Scientist: What is the target?

Colleague: It is a PemK/MazF family toxin from a type II toxin-antitoxin system of a Campylobacteraceae bacterium. The site spans its N-terminus, nearby strands and loops, and a short helical stretch.

Scientist: Here is the target sequence: MKRIEQGDIYLVNFGRKYNSEIGKIRPAVIVQHDMLNRTLPHVRYKGVLVVPLTTDDVITEYKITVSKRENLHKDSFIIANWICTIDYTHILFEKGRLTKLRAQEIEELKKRICALM

And here is the starting antibody Fv: VH: DVQLQESGPSLVKPSQTLSLTCSVTGDSLSSNSWSWIRKFPGNRLEYMGFVFDEEVIVYNPSLKSRISITRDTSKNQYYLDLNSVTTEDTATYYCANFSYEYWGQGTLVTVSA VL: DIVLTQSPATLSVTPGNSVSLSCRASQSVDNLLHWYQQKSHESPRLLIKYASTLVSGIPSRFSGSGSGTDFTLSINSVETEDFGMYFCQQTETARTTFGGGTKLEIK

The two are predicted to dock like this:
């Protein structure tokens, strides 16, 4: 089972329309703690907490900018309140890890997520 | 029954743009991702990039923004543009699907004055 | 980037004998290592995915093993149709990379 880590950015299939092969593929960051990531092989329902990235510069106080970098050719944005759970099998491991957030970016994201509650 | 076929010029002059087309039959472009790979003289393979849709395109960083991959779903084709070519871009260019199970036959592009 | 080193560069074998081809990664790629065959004037053909999963339609004399940094492609009882180039590929990172290849030729 492929190991994932907090801050990793992968392409994720965010589901398909009913009876359709077309799904919405987006970059997404793994936000859950690595303790939870290490338990995935041992649990029945393999939910993974992620936040999708968008290139749309949405005006919101919950926005974090991820400047373009290796494998992200455009500036991207994480909108903290778009957090969701996806099934582990929807992570497109075959396309490889795009990049990983820096420690500073991870801490800022956690702060924004906690501010929602 | 998925088939991919590359087309385009076999000779390109230095500093010009190399433009190739991959035609896909037996599958819809919009249901998958599609890649470009090249093989240099001496058998070195290099991944160039892939496209899912207009928002999700990933390029090999080594191509230094010289590369553009686009698609036209109405023609079931996707395209490679490589700018400012040099003789070091001489290679056989392949298109391939998401899982790399289907490849085109390859097209040799020579960059020469 | 992740460098894949294949050895030997050339391997000469008499049909009927068995061989092993090595691929070593400069850092761990877990099981995201794939093997291809390419014969002269043909496109690459996927043989093994995820280090050890045989692709449908590939003869059972091919097998793969390893994880992390050290990987092996084995061909049991080489047949004349098996001669050609063999490449490994890692997909652990989006900048996927290929090894330099091993040429399998008749002894």
């Amino acid at each position: 089972m492929k190991r994932i880590e907090q801050g990793d950015i992968y392409l994720v299939n965010f589901g398909r329309k009913y009876n359709s092969e077309i799904g919405k593929i987006r970059p997404a960051v793994i936000v859950q703690h690595d303790m939870l990531n290490r338990t995935l092989p041992h649990v029945r329902y393999k939910g993974v907490l992620v936040v999708p990235l968008t290139t749309d510069d949405v005006i919101t106080e919950y926005k974090i900018t991820v400047s373009k970098r290796e494998n992200l050719h455009k500036d991207s944005f994480i909108i903290a309140n778009w957090i969701c759970t996806i099934d582990y099998t929807h992570i497109l491991f075959e396309k490889g890890r795009l990049t990983k957030l820096r420690a500073q970016e991870i801490e800022e994201l956690k702060k924004r997520i906690c501010a929602l509650m | 029954d998925v088939q991919l076929q590359e087309s385009g010029p076999s000779l390109v002059k230095p500093s010009q743009t190399l433009s190739l087309t991959c035609s896909v039959t037996g599958d819809s472009l919009s249901s998958n991702s599609w890649s470009w790979i090249r093989k240099f003289p001496g058998n070195r393979l290099e991944y160039m990039g892939f496209v899912f849709d207009e928002e999700v395109i990933v390029y090999n960083p080594s191509l230094k923004s010289r590369i553009s991959i686009t698609r036209d779903t109405s023609k079931n084709q996707y395209y490679l543009d490589l700018n400012s070519v040099t003789t070091e871009d001489t290679a056989t260019y392949y298109c391939a699907n998401f899982s790399y199970e289907y490849w085109g036959q390859g097209t040799l592009v020579t960059v020469s004055a | 980037d992740i460098v894949l080193t294949q050895s030997p560069a050339t391997l000469s074998v008499t049909p009927g004998n068995s061989v092993s081809l090595s691929c070593r990664a400069s850092q761990s790629v877990d099981n995201l290592l794939h093997w291809y065959q390419q014969k002269s004037h043909e496109s690459p053909r996927l043989l093994i995915k995820y280090a050890s999963t045989l692709v449908s339609g590939i003869p059972s004399r091919f097998s793969g093993s390893g994880s992390g940094t050290d990987f092996t492609l084995s061909i049991n009882s080489v047949e004349t149709e098996d001669f050609g180039m063999y490449f490994c590929q890692q997909t652990e990172t989006a900048r996927t990379t290929f090894g330099g290849g091993t040429k399998l030729e008749i002894k």

How should I read the results?

Colleague: All structures and effects on binding are computed by a model, not measured. Numbering runs sequentially along each chain. Antibody residues carry HC or LC, for heavy or light chain, and the others belong to the target.

Scientist: What happens with HC glutamate 55 to valine, in CDR-H2, plus LC alanine 94 to threonine, in CDR-L3?

Colleague: That candidate ranks higher than the start and becomes the current lead. HC Val55 trades a salt bridge with Arg26 for packing against Leu72 and Lys74 and a backbone-to-backbone hydrogen bond with His73. LC Thr94 rests on Gly96, giving up alanine's contacts with Asn71, Arg97 and Leu98. Valine's fit against the loop may help, but the substitutions are not separated.

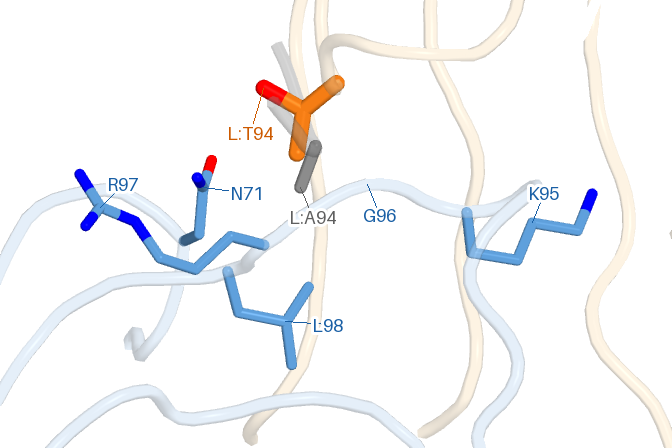
LC alanine 94 to threonine near Asn71, Gly96, Arg97 and Leu98, with the old side chain gray, the new one orange and the target's residues blue. The close-ups each come from a single predicted structure, whose polar contacts are dashed; only those that persist from model to model count as bonds in the text.

Scientist: And HC glutamate 54 to glycine with HC valine 55 to isoleucine?

Colleague: The pair ranks far lower than the current lead. HC Gly54 loses the packing on Lys74, and the bulkier HC Ile55 shifts to Pro27 and Thr55, though its backbone bond survives. HC Ile57 loses its hydrogen bond to His73 and HC Tyr59 its packing there, which suggests an unsettled CDR-H2.

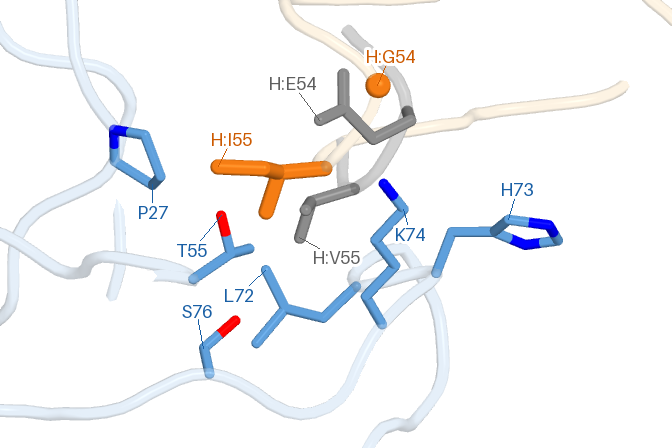
HC glutamate 54 to glycine and valine 55 to isoleucine near Pro27, Thr55, Leu72, His73 and Lys74.

Scientist: What about HC serine 28 to tryptophan, in CDR-H1?

Colleague: It ranks about level, so serine stays. Neither residue makes lasting contact with the target, and the large ring presumably has nothing to rest against.

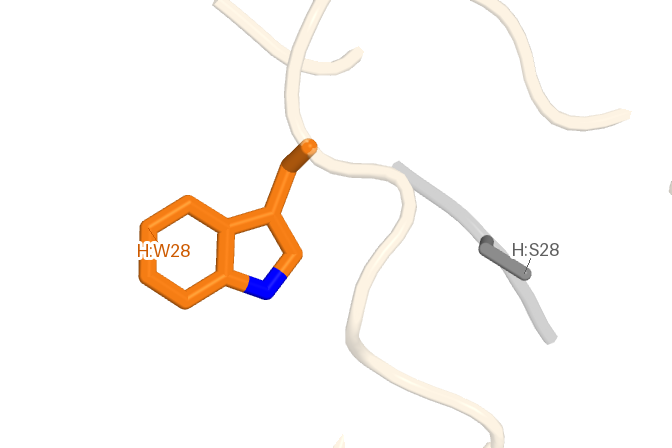
HC serine 28 to tryptophan, with the old binder laid onto the new pose and no target residue close enough to draw.

Scientist: How does HC phenylalanine 98 to histidine do, in CDR-H3?

Colleague: It ranks higher and joins the current lead. The backbone hydrogen bond to Lys95 remains, while phenylalanine's packing on that lysine goes. A smaller, polar ring may suit these charged surroundings, but the contacts alone do not explain the gain.

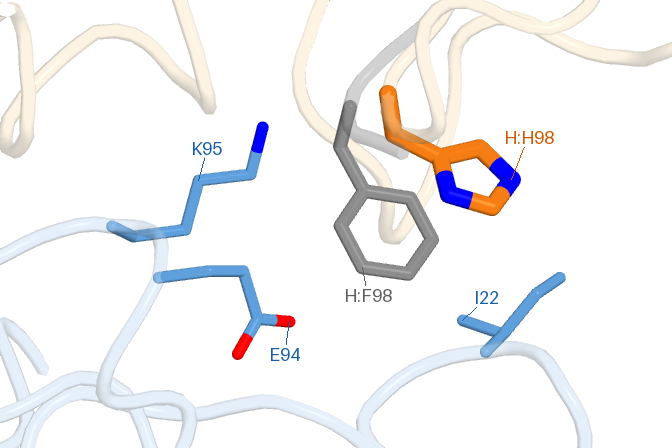
HC phenylalanine 98 to histidine near Ile22, Glu94 and Lys95.

Scientist: Suppose we combine HC serine 33 to tryptophan, in CDR-H1, with HC histidine 98 to aspartate.

Colleague: The result ranks far lower. HC Trp33 packs against Leu11, Ile25, Leu92 and Lys95, but serine's hydrogen bond to Lys95 is gone. HC Asp98 keeps the backbone bond without adding a salt bridge. Covering a lysine while removing its polar partner could be costly, though either substitution may be responsible.

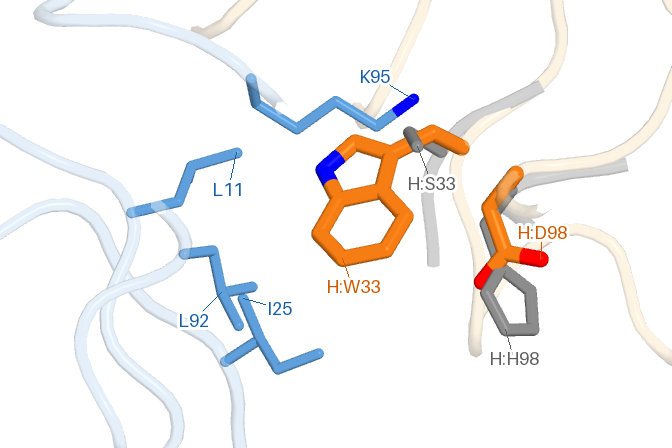
HC serine 33 to tryptophan and histidine 98 to aspartate near Leu11, Ile25, Leu92 and Lys95.

Scientist: And HC serine 33 to glycine, with LC leucine 32 to phenylalanine in CDR-L1?

Colleague: This also ranks far lower. LC Phe32 lies against Phe93 as leucine does, whereas HC Gly33 has no hydroxyl to offer Lys95. Both replacements of the serine lose that bond, which points to its value without isolating it.

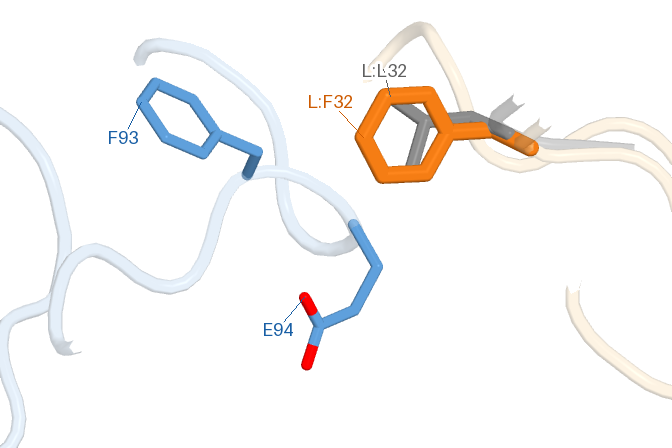
LC leucine 32 to phenylalanine beside Phe93 and Glu94.

Scientist: What comes of HC glutamate 54 to leucine with HC tyrosine 59 to histidine, both in CDR-H2?

Colleague: They rank lower. HC Leu54 packs on Lys74, which glutamate only grazes in the current lead. HC His59, however, merely brushes Asn71 and His73, so losing tyrosine's packing on His73 may outweigh the new contact.

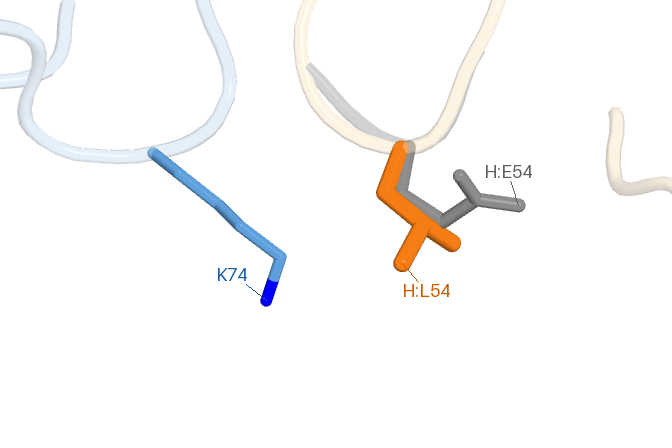
HC glutamate 54 to leucine beside Lys74.

Scientist: How about HC glutamate 54 to aspartate, with LC threonine 91 to arginine in CDR-L3?

Colleague: That candidate ranks far lower. HC Asp54 forms a new salt bridge with Lys74, and LC Arg91 adds one with Glu94, where threonine simply packs. Yet HC His98 loses its bond to Lys95, HC Phe50 leaves Leu11, and LC Leu32 leaves Phe93. The charge pairs seem to come at the expense of the surrounding fit.

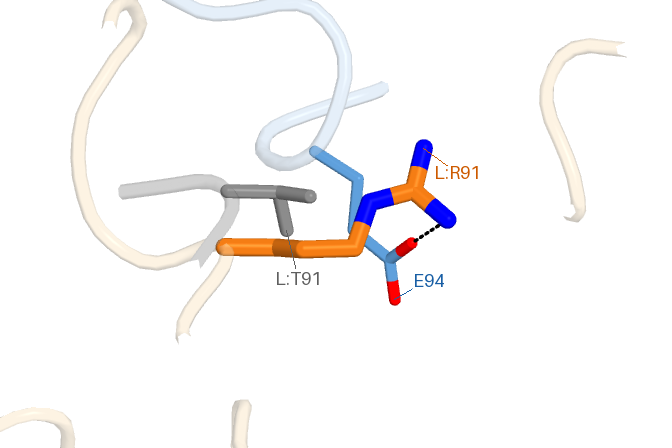
LC threonine 91 to arginine beside Glu94.

Scientist: What of HC phenylalanine 50 to leucine, in CDR-H2, with LC threonine 91 to glutamine?

Colleague: It ranks far lower. In the current lead, HC Phe50 sits against Leu11 and Lys95, and LC Thr91 against Glu94. The model cannot place this candidate with confidence, so there are no reliable new contacts to compare.

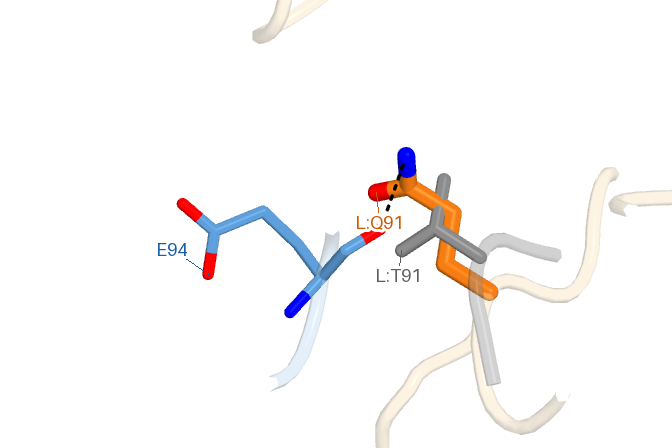
LC threonine 91 to glutamine near Glu94.

Scientist: And HC serine 31 to asparagine, in CDR-H1, with HC valine 58 to isoleucine, in CDR-H2?

Colleague: Together they rank far lower. HC position 31 only skims the target around Ile22 with either residue, and HC Ile58 packs on Asn71 as valine does. Elsewhere, HC Phe50 loses Leu11 and LC Leu32 loses Phe93. That hints at a shifted fit, but the local contacts do not explain such a drop.

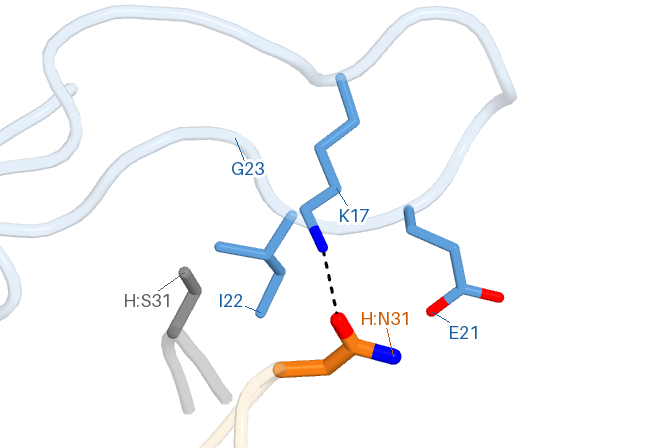
HC serine 31 to asparagine near Lys17, Glu21, Ile22 and Gly23.

Scientist: What if HC serine 31 to asparagine comes with LC aspartate 30 to tyrosine, in CDR-L1?

Colleague: This pairing ranks higher, and both substitutions enter the current lead. LC Tyr30 packs against Met1 and Lys2, whereas aspartate hardly reaches Lys2, although LC Glu92 stops packing on that lysine. HC Asn31 stays at the fringe. An aromatic ring suits methionine and lysine's hydrocarbon stem, making tyrosine the likelier contributor, though it is not tested alone.

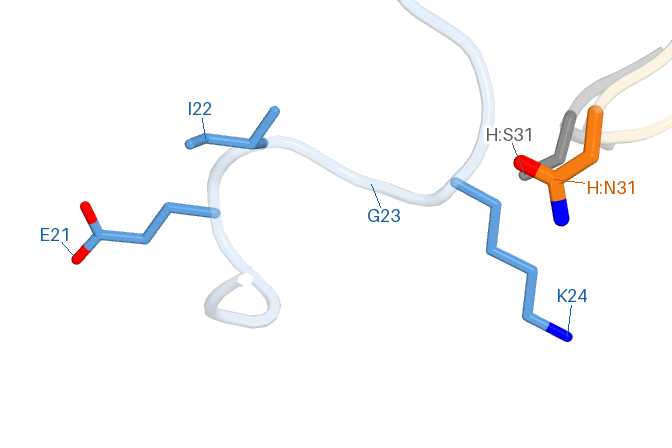
HC serine 31 to asparagine near Glu21, Ile22, Gly23 and Lys24.

Scientist: How does LC leucine 32 to valine fare?

Colleague: It ranks lower. Leucine now spans Phe93 and Glu94, while the shorter valine reaches only Phe93, and LC Tyr30 slips off Met1. The contacts gained elsewhere apparently do not compensate.

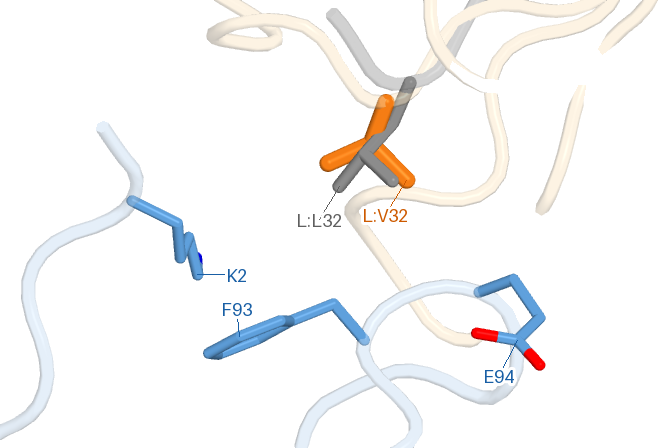
LC leucine 32 to valine near Lys2, Phe93 and Glu94.

Scientist: And HC phenylalanine 50 to tyrosine with HC phenylalanine 52 to isoleucine, in CDR-H2?

Colleague: The combination ranks lower. HC Tyr50 keeps its packing and adds a hydrogen bond to the backbone of Lys95. HC Ile52 holds Leu11 but misses Ile25, and LC Tyr30 loses Met1. Poorer coverage of the hydrophobic strand residues is a plausible cause.

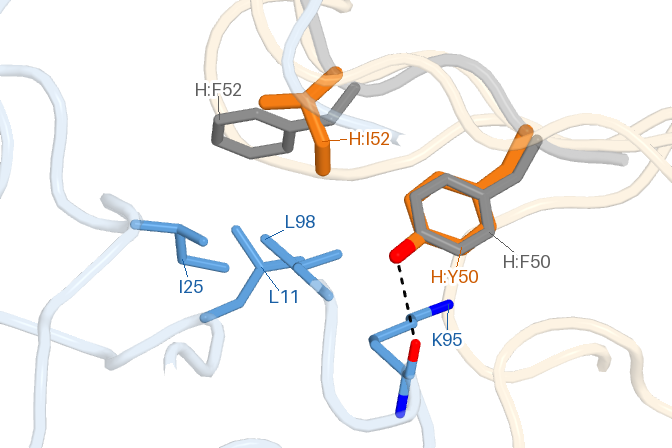
HC phenylalanine 50 to tyrosine and phenylalanine 52 to isoleucine near Leu11, Ile25, Lys95 and Leu98.

Scientist: What does HC phenylalanine 52 to glycine do by itself?

Colleague: It ranks far lower. Without the ring, this position no longer packs on Leu11 or Ile25. The surroundings rearrange too: HC Ser35 takes over the Lys95 bond from HC Ser33, and HC Val55 leaves Lys74. Since this substitution stands alone, it is good evidence that the ring anchors the predicted interface.

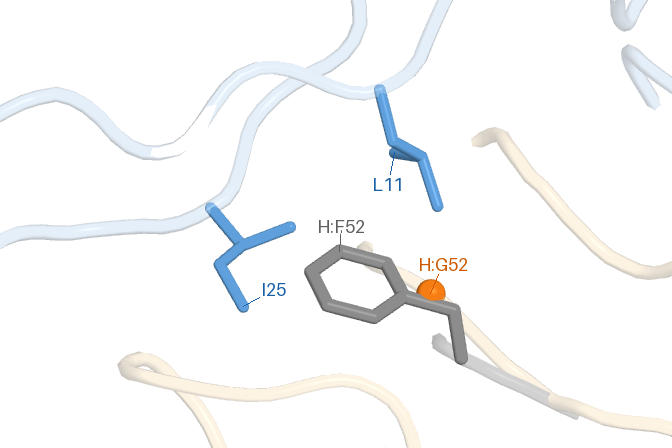
HC phenylalanine 52 to glycine beside Leu11 and Ile25.

Scientist: How about LC threonine 91 to arginine with LC threonine 94 to glutamine?

Colleague: Again the candidate ranks far lower. LC Arg91 still packs on Glu94 and bonds to its backbone, while LC Gln94 swaps packing on Gly96 for a bond to the backbone of Arg97. HC His98 loses its Lys95 bond, as in the other candidate with this arginine, and HC Val56 and HC Tyr59 lose Pro27 and His73. Long side chains here may push the heavy chain out of place.

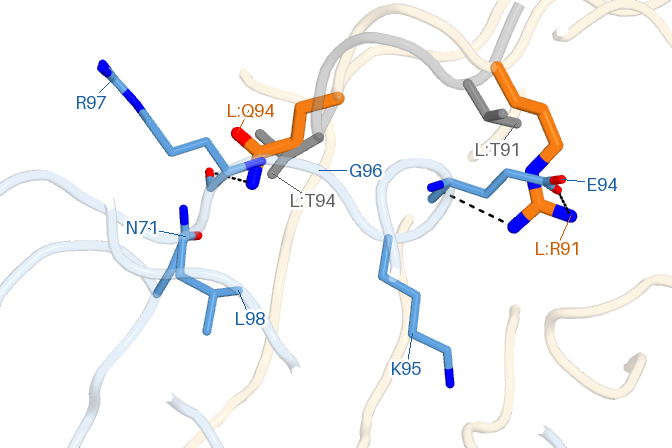
LC threonine 91 to arginine and threonine 94 to glutamine near Glu94, Lys95, Gly96 and Arg97.

Scientist: And HC phenylalanine 52 to tyrosine, with LC glutamate 92 to alanine in CDR-L3?

Colleague: That ranks lower. HC Tyr52 retains Leu11 and Ile25, reaches Pro27 and bonds to the backbone of Ile25. LC Ala92 has only a backbone hydrogen bond to Lys2 in place of glutamate's salt bridge. The missing charge could explain the drop, but tyrosine's own effect is unresolved.

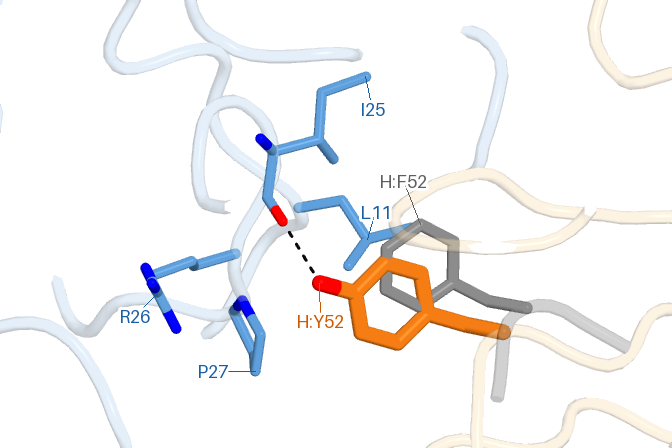
HC phenylalanine 52 to tyrosine near Leu11, Ile25, Arg26 and Pro27.

Scientist: What about HC valine 55 to glycine with LC leucine 32 to tyrosine?

Colleague: These rank lower as well. HC Gly55 keeps the backbone bond with His73 but loses the packing on Leu72 and Lys74. LC Tyr32 adds Lys2 to leucine's contacts, HC Glu54 gains a salt bridge with Arg26, and HC Phe50 leaves Leu11. The lost hydrophobic packing may matter more than the additions.

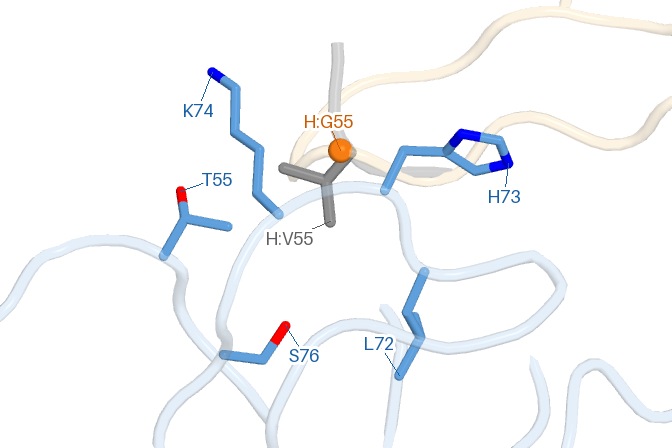
HC valine 55 to glycine near Thr55, Leu72, His73 and Lys74.

Scientist: And HC isoleucine 57 to valine, in CDR-H2?

Colleague: The ranking is essentially unchanged, and isoleucine stays. Both residues pack on His73 and bond to it through their backbone, so the extra carbon seems to matter little.

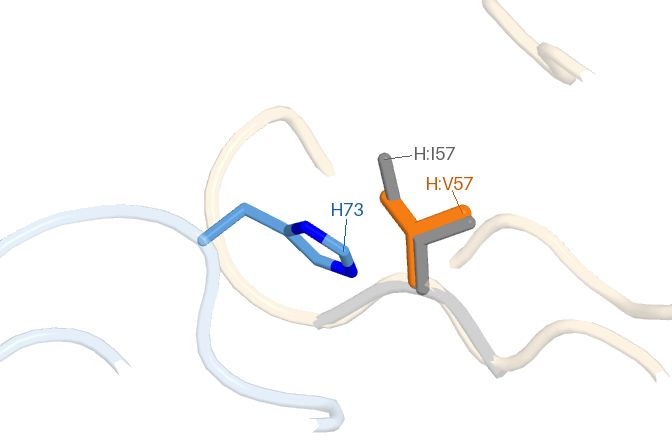
HC isoleucine 57 to valine beside His73.

Scientist: Which design is best overall?

Colleague: The current lead, which ranks far higher than the start and has a confidently predicted interface. It carries HC Asn31, HC Val55, HC His98, LC Tyr30 and LC Thr94.

Its sequence is: VH: DVQLQESGPSLVKPSQTLSLTCSVTGDSLSNNSWSWIRKFPGNRLEYMGFVFDEVVIVYNPSLKSRISITRDTSKNQYYLDLNSVTTEDTATYYCANHSYEYWGQGTLVTVSA VL: DIVLTQSPATLSVTPGNSVSLSCRASQSVYNLLHWYQQKSHESPRLLIKYASTLVSGIPSRFSGSGSGTDFTLSINSVETEDFGMYFCQQTETTRTTFGGGTKLEIK

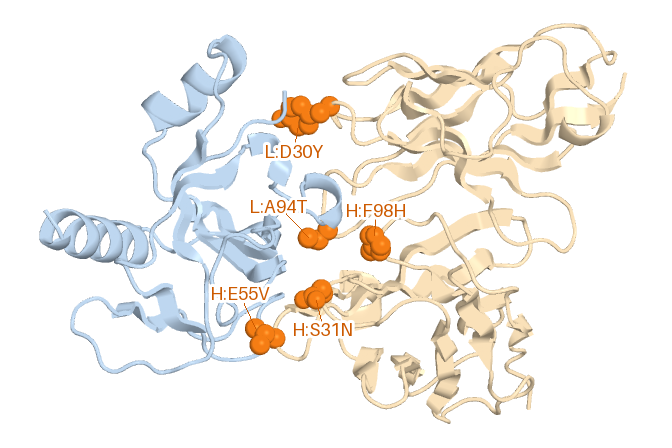
The whole final complex, with the target pale blue, the binder pale orange and the side chains that differ from the start as orange spheres.

Scientist: So what does this target want from a binder?

Colleague: The predictions favor aromatic cover for Leu11 and Ile25, from HC Phe50 and especially HC Phe52. Around Lys95 they favor the small hydroxyl of HC Ser33, and histidine over phenylalanine at HC position 98. The Leu72 to Lys74 loop suits compact hydrophobic residues at HC positions 55 and 57, with backbone bonds to His73 and HC Tyr59 alongside. On the light chain, they favor LC Tyr30 over Met1 and Lys2, the negative charge of LC Glu92 beside Lys2, and LC Leu32 across Phe93 and Glu94.

They argue against trimming HC Phe52 or LC Leu32. Less certainly, because the substitutions come in pairs, they disfavor replacing HC Ser33 or putting a long side chain at LC position 91. An added salt bridge or hydrogen bond is not expected to help if the surrounding fit suffers.